The target, a bacterial peptidase S26 domain-containing protein: MFKVFEVSGYSLYPLLKEAERIFCIKVFSFSSLKPLDIVVFYKEPQGLMIKQIKSIDQEQYFVVGTNADSIDSRDFGTISKNEIKYKLLFKF

The starting design, a 64-residue minibinder: MYAHMSKATLLPLVKELREHGIEVVETRVARDTTVYELIDNGRVIVRWTLRGDRARIRVFDYDY

Backbone model:
Amino acid sequence: MFKVFEVSGYSLYPLLKEAERIFCIKVFSFSSLKPLDIVVFYKEPQGLMIKQIKSIDQEQYFVVGTNADSIDSRDFGTISKNEIKYKLLFKF
Amino acid sequence: MYAHMSKATLLPLVKELREHGIEVVETRVARDTTVYELIDNGRVIVRWTLRGDRARIRVFDYDY
Repeated sequence: MFKVFEVSGYSLYPLLKEAERIFCIKVFSFSSLKPLDIVVFYKEPQGLMIKQIKSIDQEQYFVVGTNADSIDSRDFGTISKNEIKYKLLFKF
Repeated sequence: MYAHMSKATLLPLVKELREHGIEVVETRVARDTTVYELIDNGRVIVRWTLRGDRARIRVFDYDY
């Protein structure tokens, strides 16, 4: 249901800083995903990634990092909801 | 040392969690202090201690 992650890397810097801890909830049917929500998703070959939702169109999610070097939907296109595993609830 | 969030962030979060069937127990422990506890499998996993407009966040050890 819930999971704690430690942030690694800089794709969401300064929104999320390296070594910050985040408390997340598993995404399932009740999840109301909105622009600006931060999500954890799986993408080959990178594995688990964390990005911010910028737009949503018919269950397709355009996700971006805030750092200029972010590899995200500008590179690989939208992701589907079934690829989204967790949503950030808060930092601690 | 401890993480915090505003009352304005906490209360909509609690409402959303409850609307989706997640148990959040609310306990008034003093005139100015209310505690919210997120319960998973009968265990407290997050405690928000709201005093005035600011809540301290405590996350307990949780086995997944």

The site was a largely hydrophobic surface formed by the target's strands and adjoining loops, rich in phenylalanine. In the starting design, binder residues Ile22, Leu38, Asp40 and Ile45 gathered around target Phe2, while binder Ile45, Val46 and Val59 covered target Phe23. Target Phe90 lay against the binder's Met5, Val46, Trp48, Ile57 and Val59. From the binder's helix, Glu16 formed a salt bridge with target Lys87, and His20 rested on target Phe30.

All structures and binding effects described here were predicted by a model, and none was measured. Each trial altered the best binder so far, called the reference, and was compared with it.

The first trial made the substitution I22K, and predicted affinity fell. Ile22, in a binder loop, had rested against target Phe2. With lysine there, the model could not place the binder reliably, so the new contacts were unknown. A charge was plausibly a poor replacement for a hydrocarbon beside an aromatic ring. The starting design remained the reference.

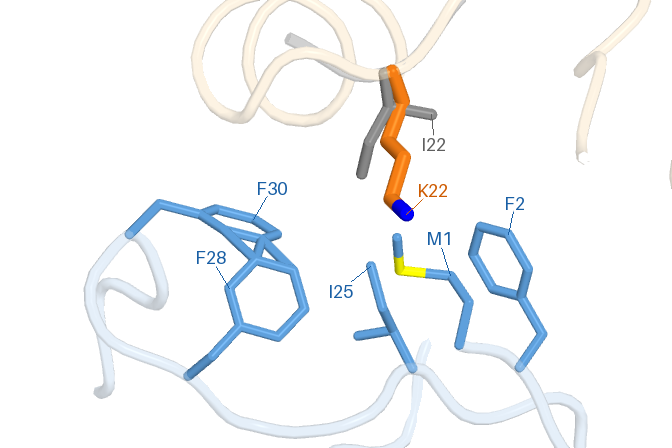
I22K, with the variant laid onto the earlier pose, showing the old side chain in gray, the new one in orange, and target Met1, Phe2, Ile25, Phe28 and Phe30 in blue. Throughout, dashed lines are the polar contacts of just the one model drawn; some don't hold up in repeat predictions, and the text doesn't count them.

D40E, in the binder's third strand, left predicted binding about the same. Glutamate lay against target Phe2 as aspartate had, although binder Ile45 lost touch with that ring. An extra methylene carrying the same charge apparently offered little, and the substitution was not kept.

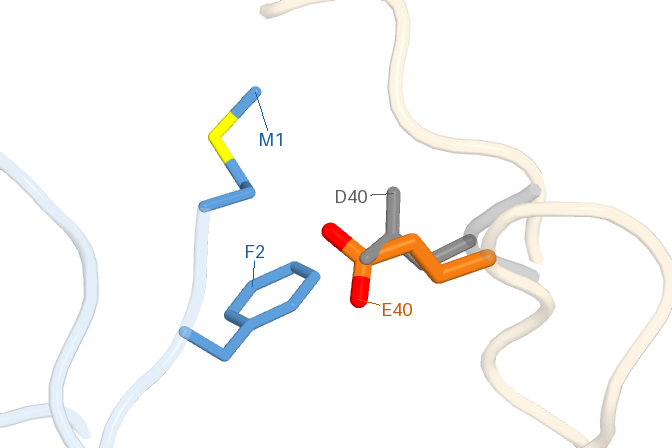
D40E beside target Met1 and Phe2.

With D63F, in the loop at the binder's C-terminus, predicted affinity rose. The aspartate had found no lasting partner, whereas phenylalanine reached the target's Phe2, Lys3, Val4 and Phe23. The gain probably came from extending the hydrophobic interface with a ring suited to its aromatic and aliphatic neighbours. This variant became the reference.

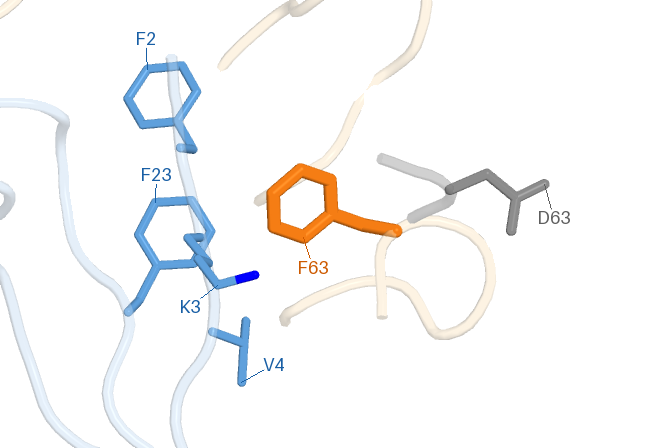
D63F, with the old binder laid onto the new pose, among target Phe2, Lys3, Val4 and Phe23.

W48M, in the fourth strand, was predicted to diminish binding. Tryptophan had leaned on target Phe90, but methionine made no consistent contact with the target. Elsewhere, binder Leu17 gained target Phe2 and binder Ile22 gained target Met1, while binder Asp40 left Phe2. A thin, flexible chain seemed unable to replace the broad indole face, and Trp48 stayed.

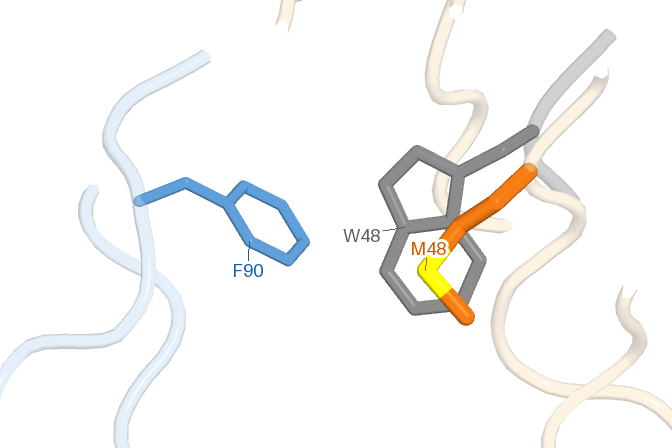
W48M next to target Phe90.

The next trial combined L13V in the helix with I22A in the loop, and predicted affinity rose sharply. Valine, like leucine before it, only grazed target Leu89 and Phe90. Alanine merely brushed target Met1 and Phe2, giving up isoleucine's firmer contact with the latter. The gains appeared along the binder's helix, where Leu17 now met target Phe2 and Leu89, and His20 met target Ile25. Smaller side chains may have let the helix settle more snugly, though neither substitution could be credited alone. Both were carried into the new reference.

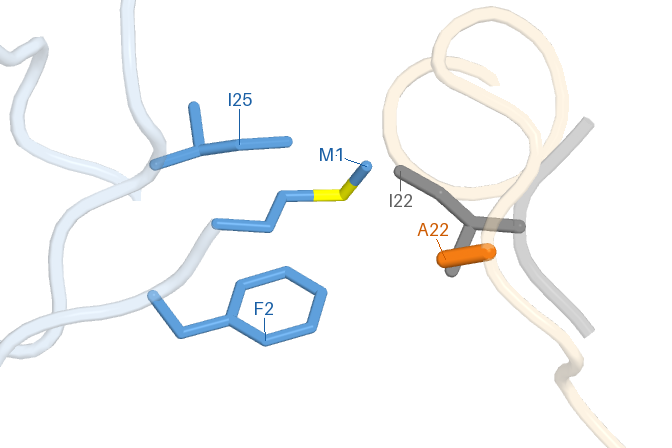
I22A with target Met1, Phe2 and Ile25.

E16R in the helix and L38F in the third strand together made the design far less likely to bind, by the model. Glu16 had paired with target Lys87, and Leu38 had sat against target Phe2 and Phe23. The variant gave no trustworthy arrangement of the complex. Arginine would have replaced an attraction with a repulsion, and phenylalanine might have crowded the target's rings, but this trial could not separate the two effects. Neither was kept.

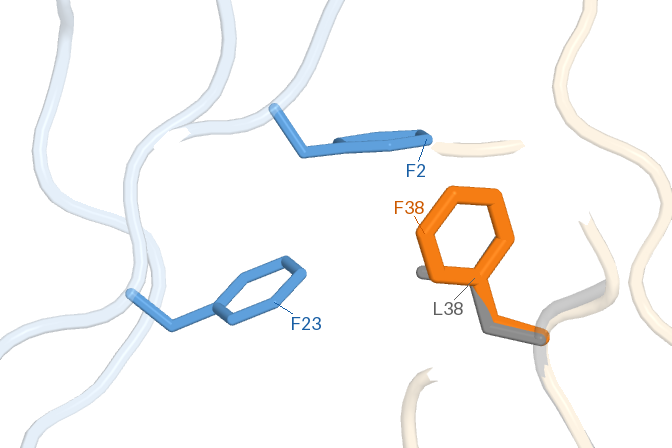
L38F, with the variant laid onto the earlier pose, near target Phe2 and Phe23.

After V59L, in the fifth strand, predicted affinity fell steeply. Valine had touched the target's Phe23, Phe90 and Phe92, and leucine let go of Phe90. Binder Tyr64 also lost target Arg21 and Phe92, although binder Glu16 picked up target Leu89. The position appeared to need a particular shape as well as a nonpolar surface, and the reference retained valine.

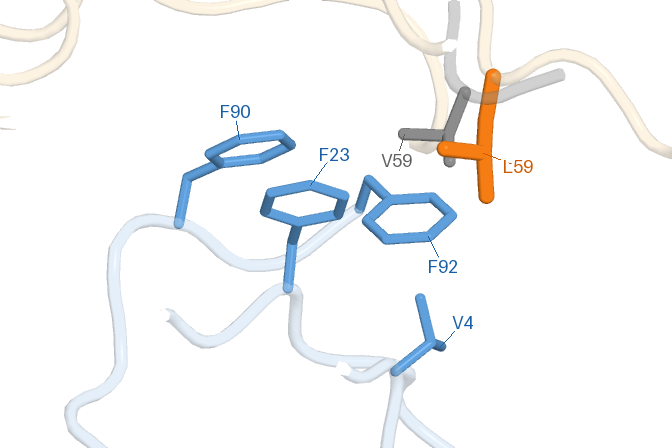
V59L among target Val4, Phe23, Phe90 and Phe92.

The substitution I45M, in the fourth strand, was predicted to diminish binding greatly. Isoleucine had spanned target Phe2 and Phe23, while methionine held neither steadily, and binder Tyr64 slipped from target Phe92. Isoleucine's β-branched side chain favors a strand and keeps its bulk near the backbone, which may explain why a more mobile chain of similar size served poorly. The reference was unchanged.

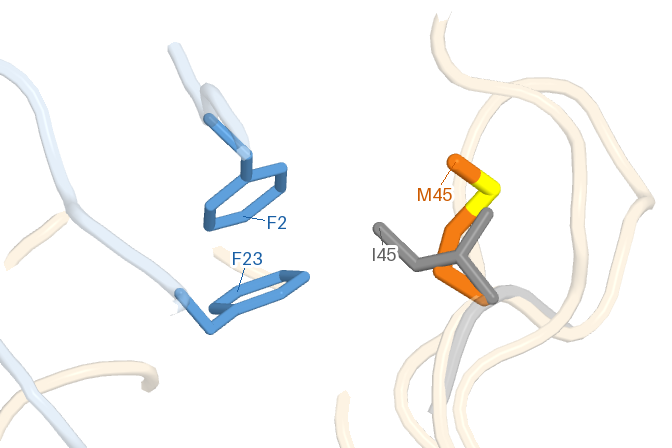
I45M beside target Phe2 and Phe23.

A22K returned to the loop after the helix, and predicted affinity fell. Lysine actually made fuller contact with target Phe2 than alanine had. However, binder His20 lost its contacts with target Phe28 and Phe30 and its hydrogen bond to target Ser31. The long, charged side chain seemed to gain a local contact at the expense of its neighbour, and alanine was retained.

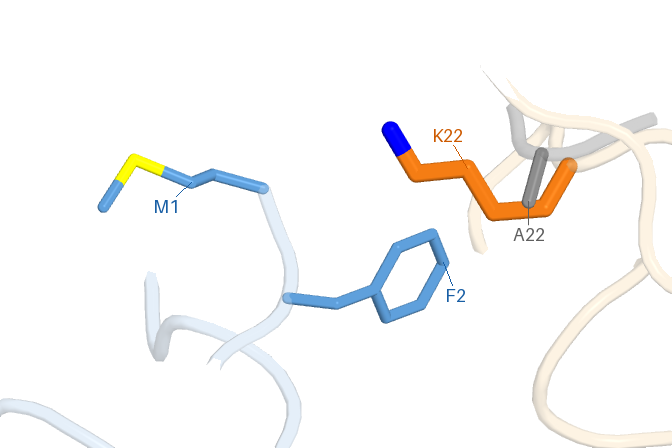
A22K with target Met1 and Phe2.

F63N left the binder less likely to bind, by the model. In the reference, Phe63 lay against target Phe2, Val4 and Phe23. Asparagine had no stable partner, and the adjacent binder Tyr64 came away from target Val4, Arg21 and Phe92. This suggested that the ring both covered hydrophobic surface and steadied the end of the chain. The substitution was dropped.

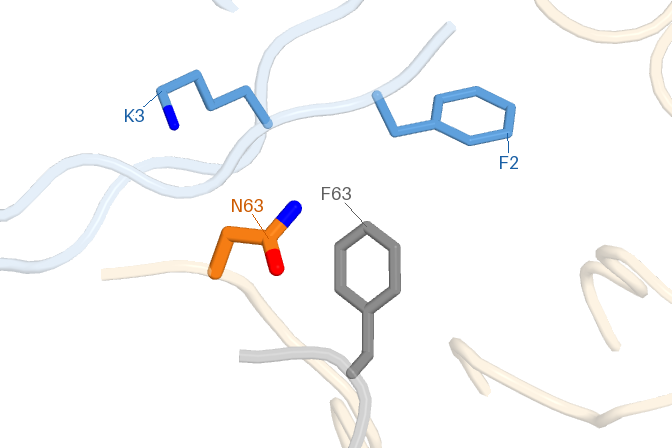
F63N, with the old binder laid onto the new pose, near target Phe2 and Lys3.

At the same position, F63E lowered predicted affinity. Glutamate kept none of the ring's contacts, and binder Tyr64 lost target Phe92. Although target Lys3 was nearby, no persistent salt bridge formed. As with the original aspartate, an acid seemed ill matched to this mostly nonpolar patch, and Phe63 stayed.

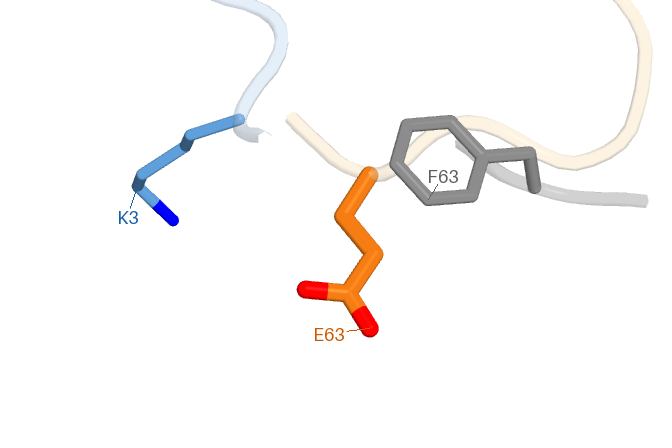
F63E, with the old binder laid onto the new pose, alongside target Lys3.

V59I added a single carbon in the fifth strand, and predicted affinity dropped sharply. Isoleucine kept target Phe90 and Phe92 but lost target Phe23, so preserving valine's β-branch was not enough. Leucine and isoleucine had each given up a different ring, suggesting that the space among the target's phenylalanines fitted valine closely. The reference stood.

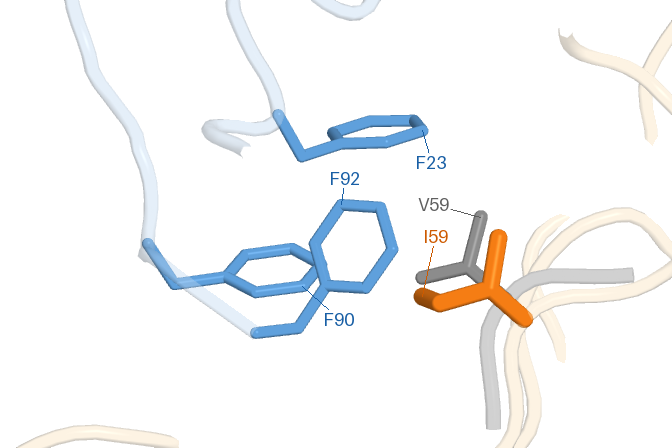
V59I among target Phe23, Phe90 and Phe92.

With V46W, in the fourth strand, the model judged binding far less likely. Valine had nestled against target Phe23 and Phe90, and the tryptophan variant could not be positioned with confidence. The indole was probably too large for this central position, although no dependable structure showed a clash. Val46 was retained.

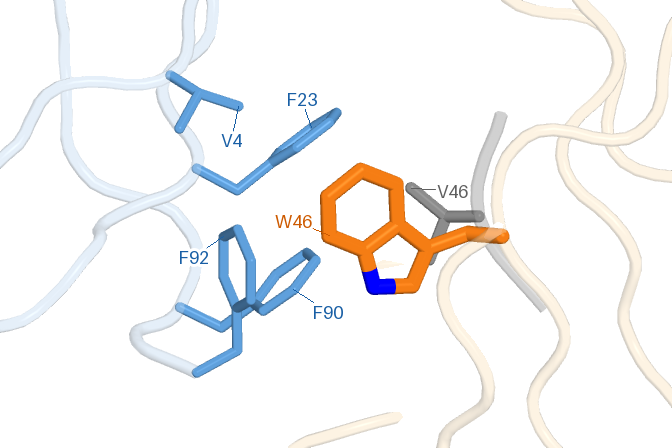
V46W with target Val4, Phe23, Phe90 and Phe92.

The paired loop substitutions A22R and F63Q were predicted to diminish binding severely. Arginine behaved much like lysine in A22K, contacting target Phe2 while binder His20 lost target Phe28, Phe30 and the hydrogen bond to Ser31. Glutamine surrendered the contacts with target Phe2, Val4 and Phe23. Binder Glu16 gained target Leu89, evidently too little to compensate. Both substitutions probably contributed, in unknown shares, and neither was carried forward.

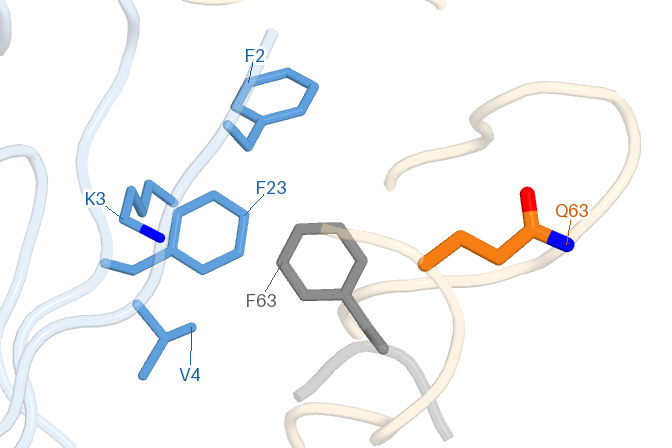
F63Q near target Phe2, Lys3, Val4 and Phe23.

L17I, in the helix, was predicted to boost binding. Isoleucine touched the same target residues as leucine, Phe2 and Leu89. Around it, binder His20 gained target Met1, and binder Ala22 closed onto target Phe2 as binder Asp40 left that ring. Moving the branch point may have adjusted how the helix and following loop were seated. This variant became the reference.

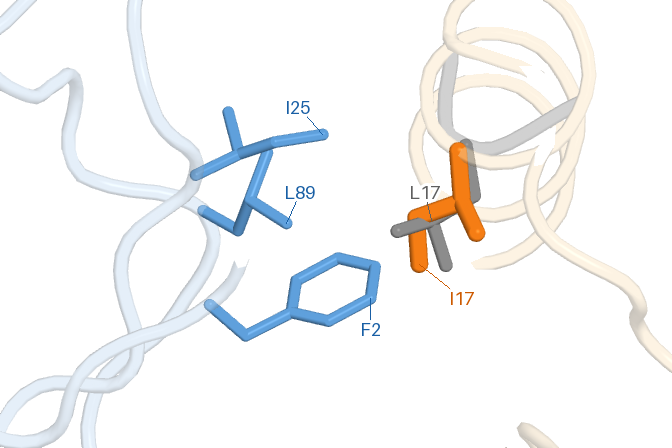
L17I with target Phe2, Ile25 and Leu89.

L38F was then tried alone, and predicted affinity fell a long way. Phenylalanine still contacted target Phe2 and Phe23, and binder Tyr64 even gained a hydrogen bond to target Arg21, so the contacts did not explain the loss. The result did caution against blaming the earlier double substitution on E16R alone. Leu38 stayed.

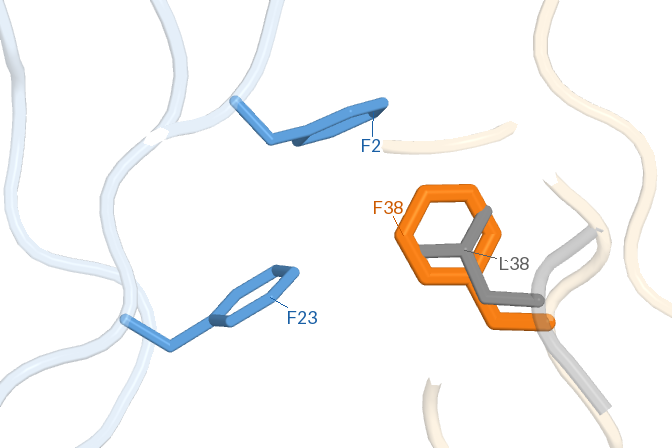
L38F beside target Phe2 and Phe23.

Combining E16Q in the helix with V59S in the fifth strand made binding much less likely, according to the model. No reliable complex emerged. Glutamine removed the charge that had paired with target Lys87, while serine put a small polar group where valine had met target Phe23, Phe90 and Phe92. Either could have been costly, and the pair was set aside.

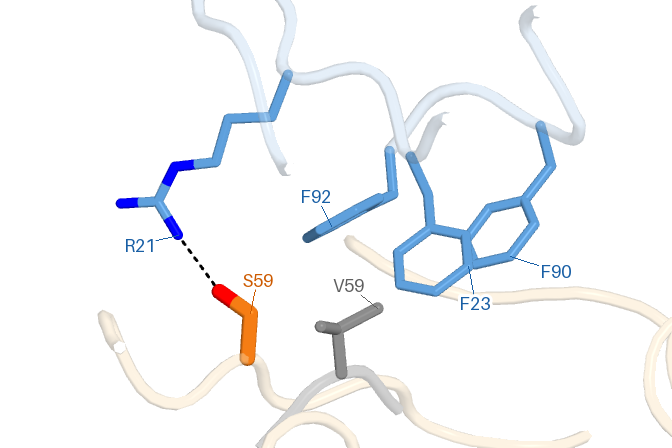
V59S with target Arg21, Phe23, Phe90 and Phe92.

The best design overall carried L13V, L17I, I22A and D63F, and its predicted affinity was far above that of the start, with a confidently modelled interface.

Its sequence was: MYAHMSKATLLPVVKEIREHGAEVVETRVARDTTVYELIDNGRVIVRWTLRGDRARIRVFDYFY

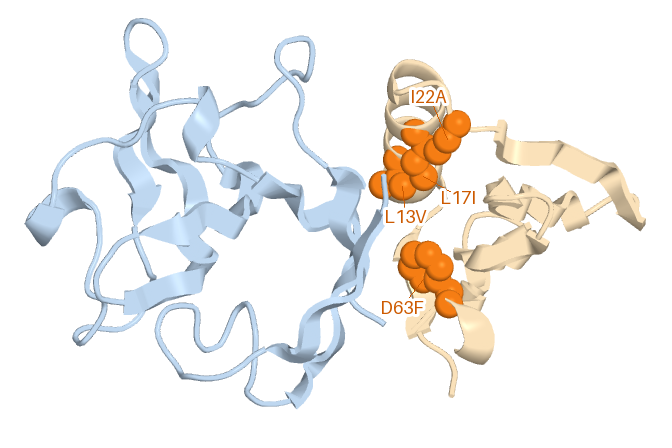
The whole final complex, with the target in pale blue, the binder in pale orange, and the side chains that differ from the start as orange spheres.

Against this target, the predictions favored a binder that fitted hydrophobic side chains closely around the target's Phe2, Phe23, Phe90 and Phe92. On the binder's strands, that meant leucine at 38, isoleucine at 45, compact valines at 46 and 59, and a broad tryptophan at 48. Binder Ala3, Met5 and Ile57 completed this surface but were never varied. Phenylalanine at 63 extended it, and was preferred to every acid or amide tried there.

On the helix and following loop, the predictions favored isoleucine at 17 and the pairing of valine at 13 with alanine at 22. In that arrangement, binder His20 lay against the target's Phe28 and Phe30 and hydrogen bonded to its Ser31. Binder Glu16 kept its salt bridge to target Lys87, though its value was never tested alone. The changes to avoid, by the model, were long basic residues at 22, polar residues at 63, methionine at 45 or 48, and added bulk at 38, 46 or 59.